# Side-chain substitutions in a nanobody designed against a Sphingomonas BLUF domain-containing protein

Target sequence: MLERIVYISAAREPQTEESVGRILDVSRSRNAANHITGLLIGGGAWWMQLIEGETDKLEPIWQSIRADPRHDPVVMVQRRAVRQRSFTGWSLQFRDTDDEEFGTLLEELTGSIGDPRLRKQVRRFADVFLKPGTKLPEFGAD

Starting nanobody sequence: QVQLVESGGGLVQPGRSLRLSCAASGYTVSNKYNAWYRQAPGKQRELVASIYSGDRTYYADSVKGRFTISRDNGKNTVYLQMNSLKPEDTAVYYCNVGLGKYWGQGTQVTVSS

In silico complex, binder last:
Amino acid sequence: MLERIVYISAAREPQTEESVGRILDVSRSRNAANHITGLLIGGGAWWMQLIEGETDKLEPIWQSIRADPRHDPVVMVQRRAVRQRSFTGWSLQFRDTDDEEFGTLLEELTGSIGDPRLRKQVRRFADVFLKPGTKLPEFGAD
Amino acid sequence: QVQLVESGGGLVQPGRSLRLSCAASGYTVSNKYNAWYRQAPGKQRELVASIYSGDRTYYADSVKGRFTISRDNGKNTVYLQMNSLKPEDTAVYYCNVGLGKYWGQGTQVTVSS
């Protein structure tokens, strides 16, 4: 059964190019191997992800996401069966600057989401919470 | 417009070395995420090596100690030095920049006796 999971989460480590790059490297490899498609967006110490896949492949990945100490809390926004995928692959988009490139790309990527309420929720979350240039302090620094 | 052009692939014997290059235009590689991926026929594309801001690196277990990712900021080019090549390293190698946003067309590496 094809399902979609949508969640938001608060980052517990700095969202630096290194930490985001590590998430990208690990997630892209794992999701490709399990035929998981979707979109991860981040910025302003927040994450939001939409993932799509067959239940038997998706469930272990979801449990791993929930257990990952690099973000907390992790709040499920939606889980439902879907008839078809919205995305052809899995990608990550990170808002590191306040420029039009991120907004244009987000509109393009979310345009493939068939559910207009979900599409609006993703766009509004990005607009309100994924603030450019905001990074968490270094862990252990005070 | 971002363009990535990989080069340096070829046919080599096991145990030999190759150096791959990824020349970037429209994108500055210095102090950014740059990565090499590879894809063998019938297999999923897999990470080989990454270099991040501050020049910290990450390697897949299968290539640690044999491959080295680096960059030359003056030439806006990312490199993959591949030593002690094995038949299982045979693949098309792809350059990736922009945290997954931009990909090259790939360069073939074939390791065969």

The site on this BLUF domain-containing protein centres on a helical stretch, where the charged E17, E18, R22, D25 and R28 surround V20, G21 and L24. The nanobody meets it with CDR and framework residues, and also touches E101 in another target helix. Numbering is sequential along each chain and follows no antibody scheme. All structures and outcomes are computed predictions, with no laboratory measurement behind them. Each round modifies the best design so far and is compared with it.

## Round 1: R56S

R56S, in CDR2, is predicted to strengthen binding. The arginine formed a salt bridge with target E18 but lay close to the like-charged target R22. Serine hydrogen-bonds to both, which suggests that a small, neutral hydroxyl suits this mixed-charge spot better than a positive charge. S56 is carried forward.

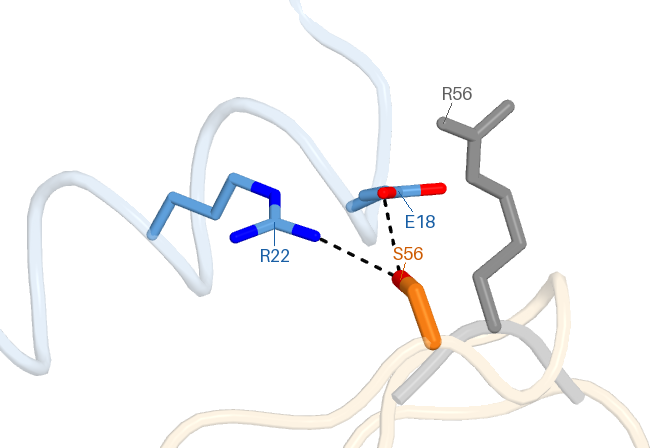
R56S beside target E18 and R22, with the old side chain gray, the new one orange and target residues blue. These views use one predicted model apiece and draw its polar contacts as dashes; only those that persist from model to model count as bonds in the text.

## Round 2: Y52Q

With Y52Q in CDR2, the nanobody is expected to be a much weaker binder. The tyrosine lay against target E18, G21, R22 and D25 and hydrogen-bonded to D25, whereas the variant cannot be placed with confidence. Glutamine can form hydrogen bonds but probably cannot replace the ring's broad contact with the helix. Y52 stays.

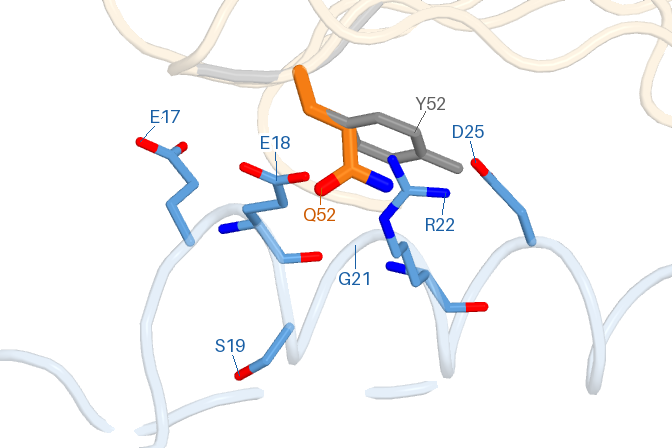
Y52Q near target E18, G21, R22 and D25, with the variant overlaid on the earlier pose.

## Round 3: Y33S

Y33S, in CDR1, is predicted to destabilize the complex greatly. The tyrosine covered target E17, G21, L24 and D25 and hydrogen-bonded to D25. No reliable binding mode emerges with serine, which is presumably too short to fill the space over G21 or reach D25. Y33 is retained.

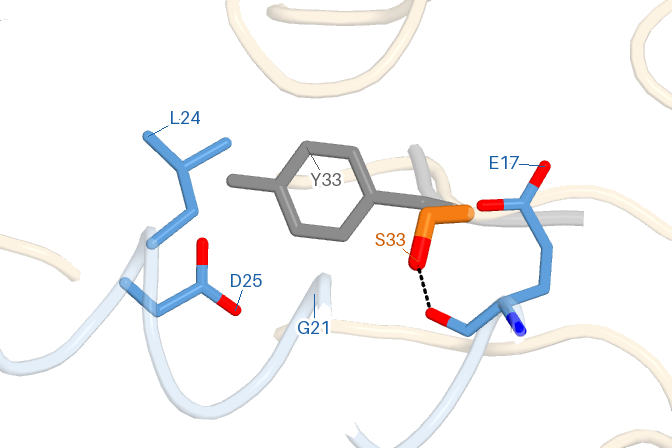
Y33S with target E17, G21, L24 and D25.

## Round 4: K32R and S50R

Combining K32R in CDR1 with S50R in CDR2 makes the nanobody far less likely to bind, by the model. K32 rested against target E17 and S50 hydrogen-bonded to target D25, but the variant's placement is uncertain. Although arginine complements both acids in charge, it may be too bulky for the space serine occupied. The two effects cannot be separated, and neither substitution is kept.

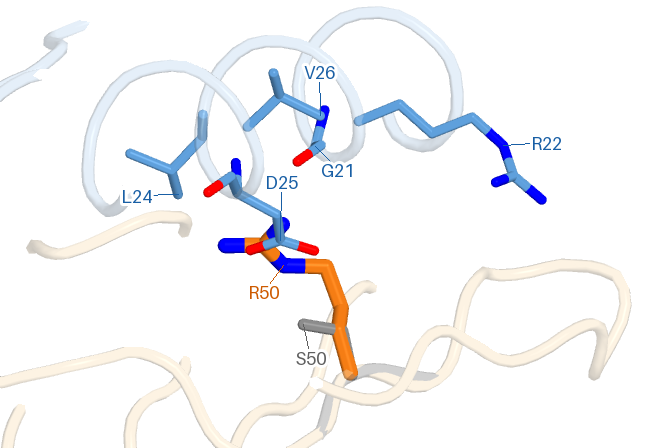
S50R near target R22, L24, D25 and V26, with the variant superimposed on the earlier pose.

## Round 5: G54S and L99Y

G54S in CDR2 and L99Y in CDR3 are together predicted to stabilize the complex. Glycine had no persistent target contact, while S54 hydrogen-bonds to target E18. Leucine touched target E17 and V20. The larger Y99 contacts target E17, G21, L24 and F139 and hydrogen-bonds to the E17 backbone, while its own backbone bonds to target R28 and the G140 backbone.

The pose also shifts. Binder Y58 meets target V26, binder K32 leaves E17, and binder Y33 leaves G21 and L24. The added polar contacts may outweigh these losses, but neither substitution can be credited alone. Both are carried forward.

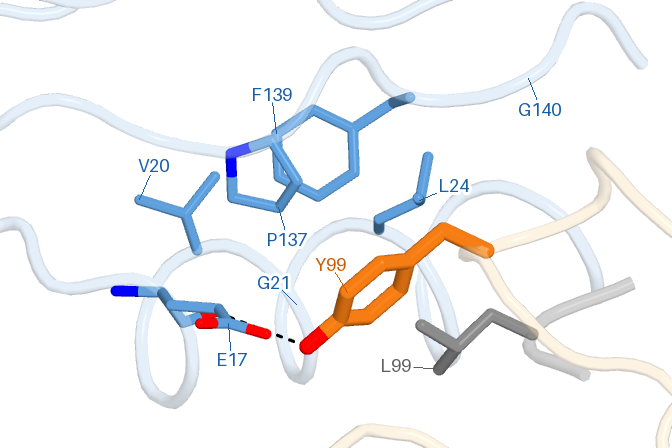
L99Y among target E17, V20, G21, L24, F139 and G140.

## Round 6: Y33H, S54Y and Y99R

The set Y33H, S54Y and Y99R is predicted to weaken binding sharply. Y33 had bonded to target D25, S54 to target E18, and Y99 had spanned the helix and target F139. The variant has no dependable pose. Replacing both tyrosines while adding bulk beside E18 could disturb the fit in several ways, and the set is discarded.

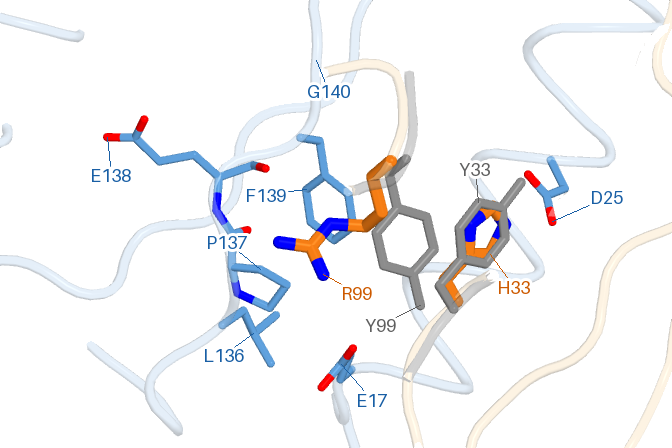
Y99R and Y33H near target E17, D25, F139 and G140, with the variant overlaid on the earlier pose.

## Round 7: Y52F, S53D and Y58D

A much weaker binder is expected from Y52F, S53D and Y58D, all in CDR2, and its position on the target is unresolved. Phenylalanine lacks the hydroxyl that linked Y52 to target D25. D53 puts a negative charge where serine grazed target E18, and D58 replaces a ring that lay on target V26. Each is a plausible cost, and none is adopted.

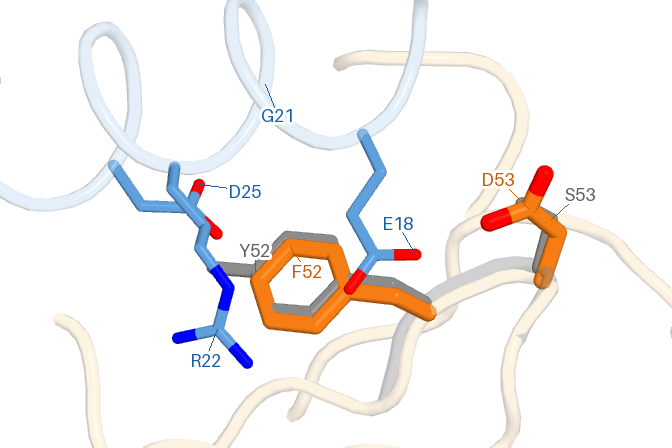
Y52F and S53D near target E18, G21, R22 and D25, with the variant placed on the earlier pose.

## Round 8: S53K and Y99F

By the model, S53K with Y99F leaves the nanobody far less likely to bind, and no trustworthy pose is found. Phenylalanine cannot make the Y99 side-chain hydrogen bond to the target E17 backbone. Lysine is much longer than S53, which only brushed target E18, and may fit poorly despite its complementary charge. The cause remains open, and both are dropped.

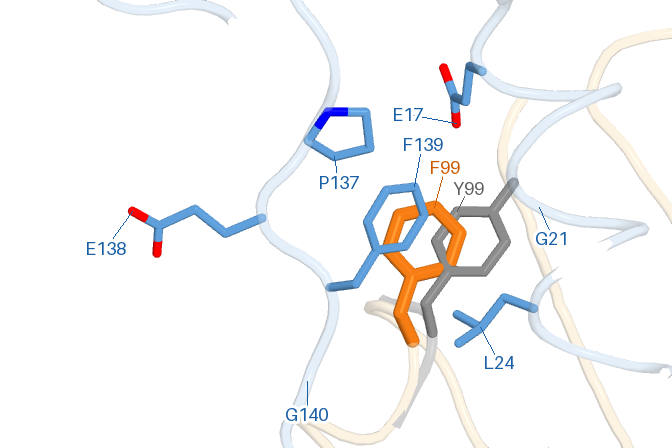
Y99F near target E17, G21, L24 and F139, with the variant superimposed on the earlier pose.

## Round 9: S54D, S56N and Y58H

The CDR2 substitutions S54D, S56N and Y58H are predicted to destabilize the complex severely. Both serines had hydrogen-bonded to target E18, S56 also to target R22, and Y58 had touched target V26. The variant is not docked convincingly. Repulsion between D54 and E18 is one possible reason, though the other changes may contribute. The best design so far is unchanged.

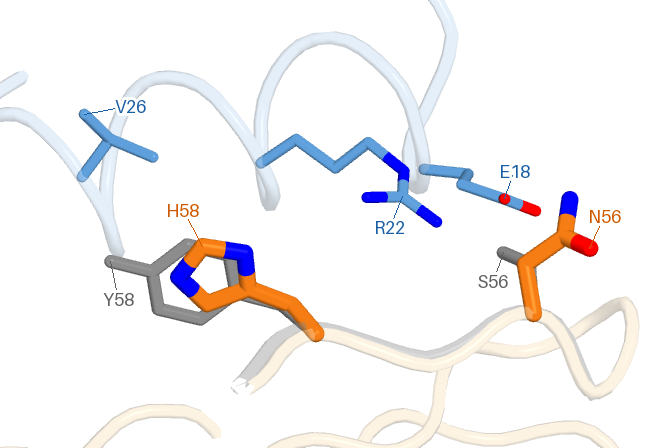
Y58H and S56N near target E18, R22 and V26, with the variant overlaid on the earlier pose.

## Round 10: S53Q and S56T

S53Q and S56T together are predicted to weaken binding greatly. Q53 rests on target E17, where serine had only grazed target E18. T56 keeps the hydrogen bond to target R22 but loses the one to E18. Threonine's extra methyl group may restrict its hydroxyl, but these modest changes do not fully explain so large a drop. Both serines stay.

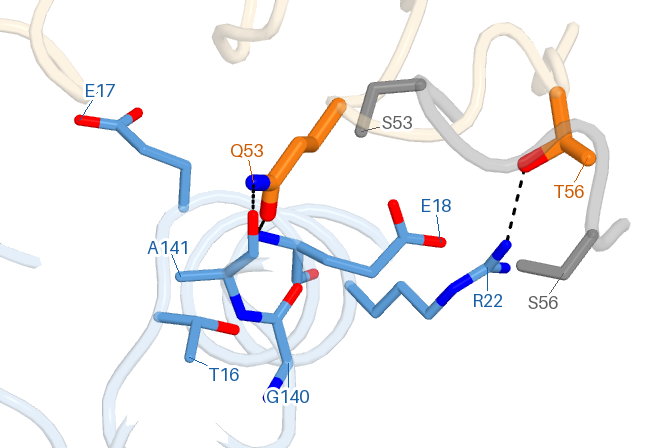
S53Q and S56T with target E17, E18 and R22.

## Round 11: Y58N, Y99L and K101R

With Y58N in CDR2 and Y99L and K101R in CDR3, the nanobody is expected to be a much stronger binder. K101 had only skimmed target G140. R101 forms salt bridges with target D99 and E101, hydrogen-bonds to target Q93 and lies against target L105. Its broad guanidinium group seems well suited to bridging this acidic patch.

L99 gives up the tyrosine's wider contacts and returns to target E17 and V20, while N58 makes only marginal contact with target D25 in place of tyrosine's contact with V26. The pose shifts, restoring binder K32 against E17 and binder Y33 against G21, with a Y33 backbone hydrogen bond to E17. Both the arginine's contacts and the reseated CDR1 may contribute. All three substitutions are carried forward.

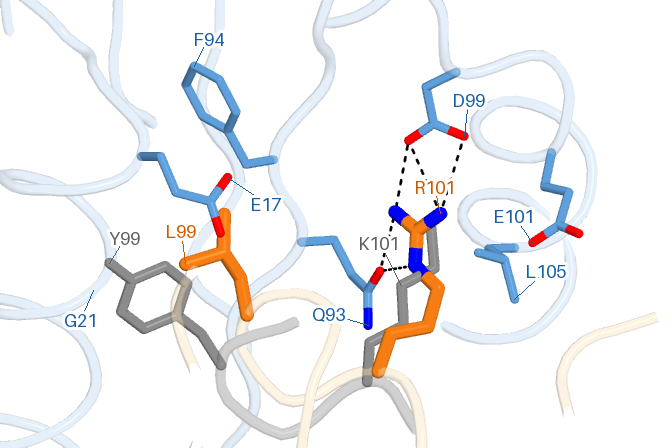
Y99L and K101R with target E17, G21, Q93, D99, E101 and L105, with the old binder overlaid on the new pose.

## Round 12: S54G, N58L and R101K

A large destabilization of the complex is predicted for S54G, N58L and R101K. G54 loses serine's hydrogen bonds to target E18, and K101 only grazes target Q93 and E101, without arginine's salt bridges. L58, like asparagine, scarcely meets target D25. Binder Y37 gains a hydrogen bond to D25, but binder Y52 and S53 lose contacts with the helix. The losses at 54 and 101 are the likeliest causes, though neither is isolated. The set is rejected.

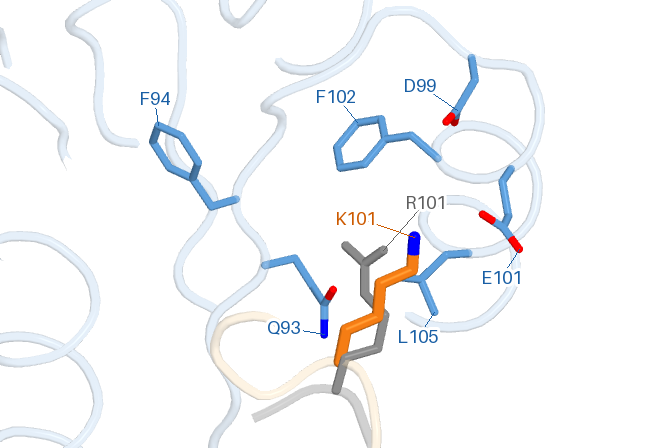
R101K with target Q93, D99, E101 and L105.

## Round 13: Y27V and Y33Q

The CDR1 pair Y27V and Y33Q makes binding far less likely, by the model. Valine loses the faint contact Y27 had with target E17. Q33 keeps the backbone hydrogen bond to E17 but loses the packing on target G21, L24 and D25 and the hydrogen bond to D25. Binder S53 and S54 also lose bonds to target E18. The result agrees with round 3 in suggesting a need for tyrosine at 33, and neither change is kept.

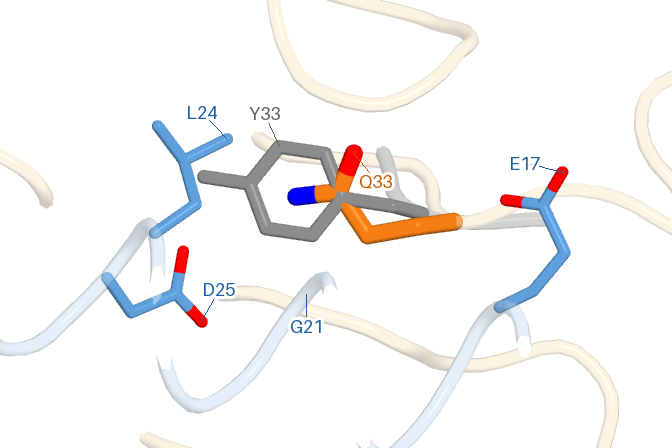
Y33Q with target E17, G21, L24 and D25.

## Round 14: Y52Q, S54K and N96D

Y52Q and S54K in CDR2, with N96D in CDR3, are predicted to weaken binding substantially. K54 and D96 replace hydrogen bonds with salt bridges to target E18 and R28, respectively. Q52 still bonds to target D25 but packs only on G21. Binder N58 and L99 gain contacts with D25 and L24, while binder S56 loses its bond to target R22. The new charge pairs apparently cannot offset the missing ring, although they may carry costs of their own. All three are discarded.

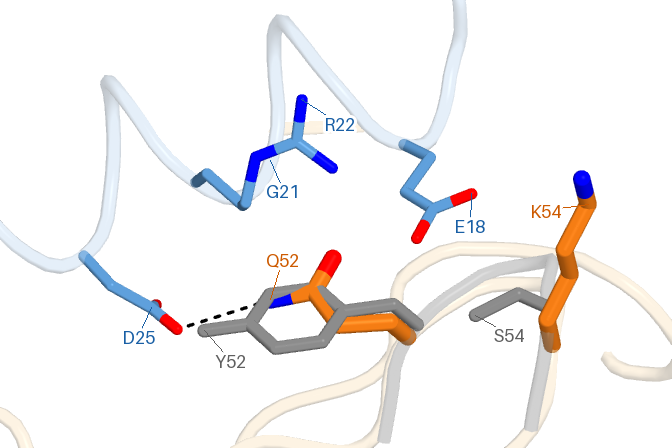
Y52Q and S54K with target E18, G21, R22 and D25.

## Round 15: Y52H and N58Y

The variant carrying Y52H and N58Y is expected to be a far weaker binder. H52 keeps the hydrogen bond to target D25 and contact with G21 and R22, but its smaller ring no longer packs on E18 or D25. Y58 gains packing on D25 and a hydrogen bond to target S29. Elsewhere, binder S56 and N96 lose their bonds to target E18 and R28. Because earlier best designs tolerated Y58, histidine is the more likely cause. Neither is adopted.

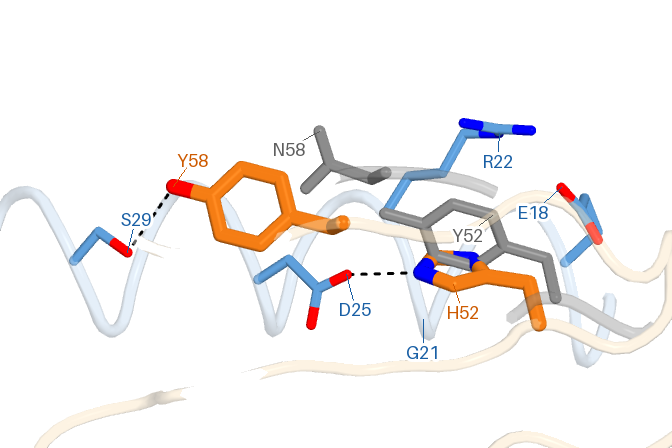
Y52H and N58Y with target E18, G21, R22, D25 and S29.

## The best design and what the target favors

The best design overall comes from round 11 and differs from the start by G54S, R56S, Y58N and K101R. Its interface is modelled with confidence, and it is expected to bind much more strongly than the starting nanobody.

Final sequence: QVQLVESGGGLVQPGRSLRLSCAASGYTVSNKYNAWYRQAPGKQRELVASIYSSDSTNYADSVKGRFTISRDNGKNTVYLQMNSLKPEDTAVYYCNVGLGRYWGQGTQVTVSS

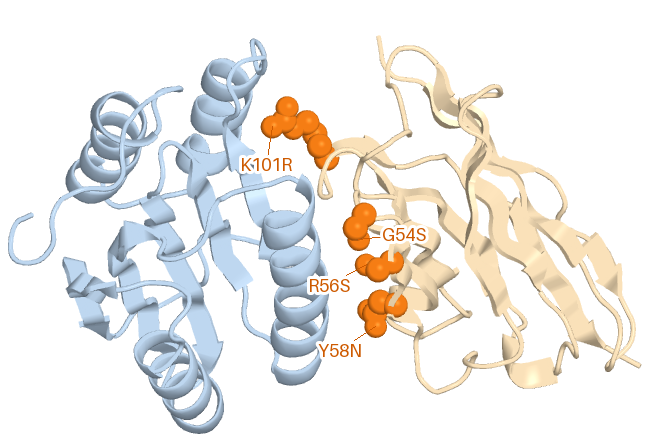
The final complex, with the target pale blue, the binder pale orange and side chains that differ from the start as orange spheres.

The predictions favor tyrosines at binder positions 33 and 52, whose rings cover the helix around target G21 and whose hydroxyls reach D25. Single substitutions support both, and every variant replacing either fares much worse. Small hydroxyl side chains appear to suit the charged surface nearby, with S50 at target D25, S53 and S54 at E18, and S56 between E18 and R22. Of these, only S56 is tested alone.

In CDR3, the favored combination places leucine at 99 against target E17 and V20, and arginine at 101 against target Q93, D99, E101 and L105. Binder Y37 and N96 hydrogen-bond to target R28, while N58 makes little contact. The predictions argue against replacing the central tyrosines and, less directly, against bulky or charged side chains at the CDR2 serines, even where a salt bridge is available.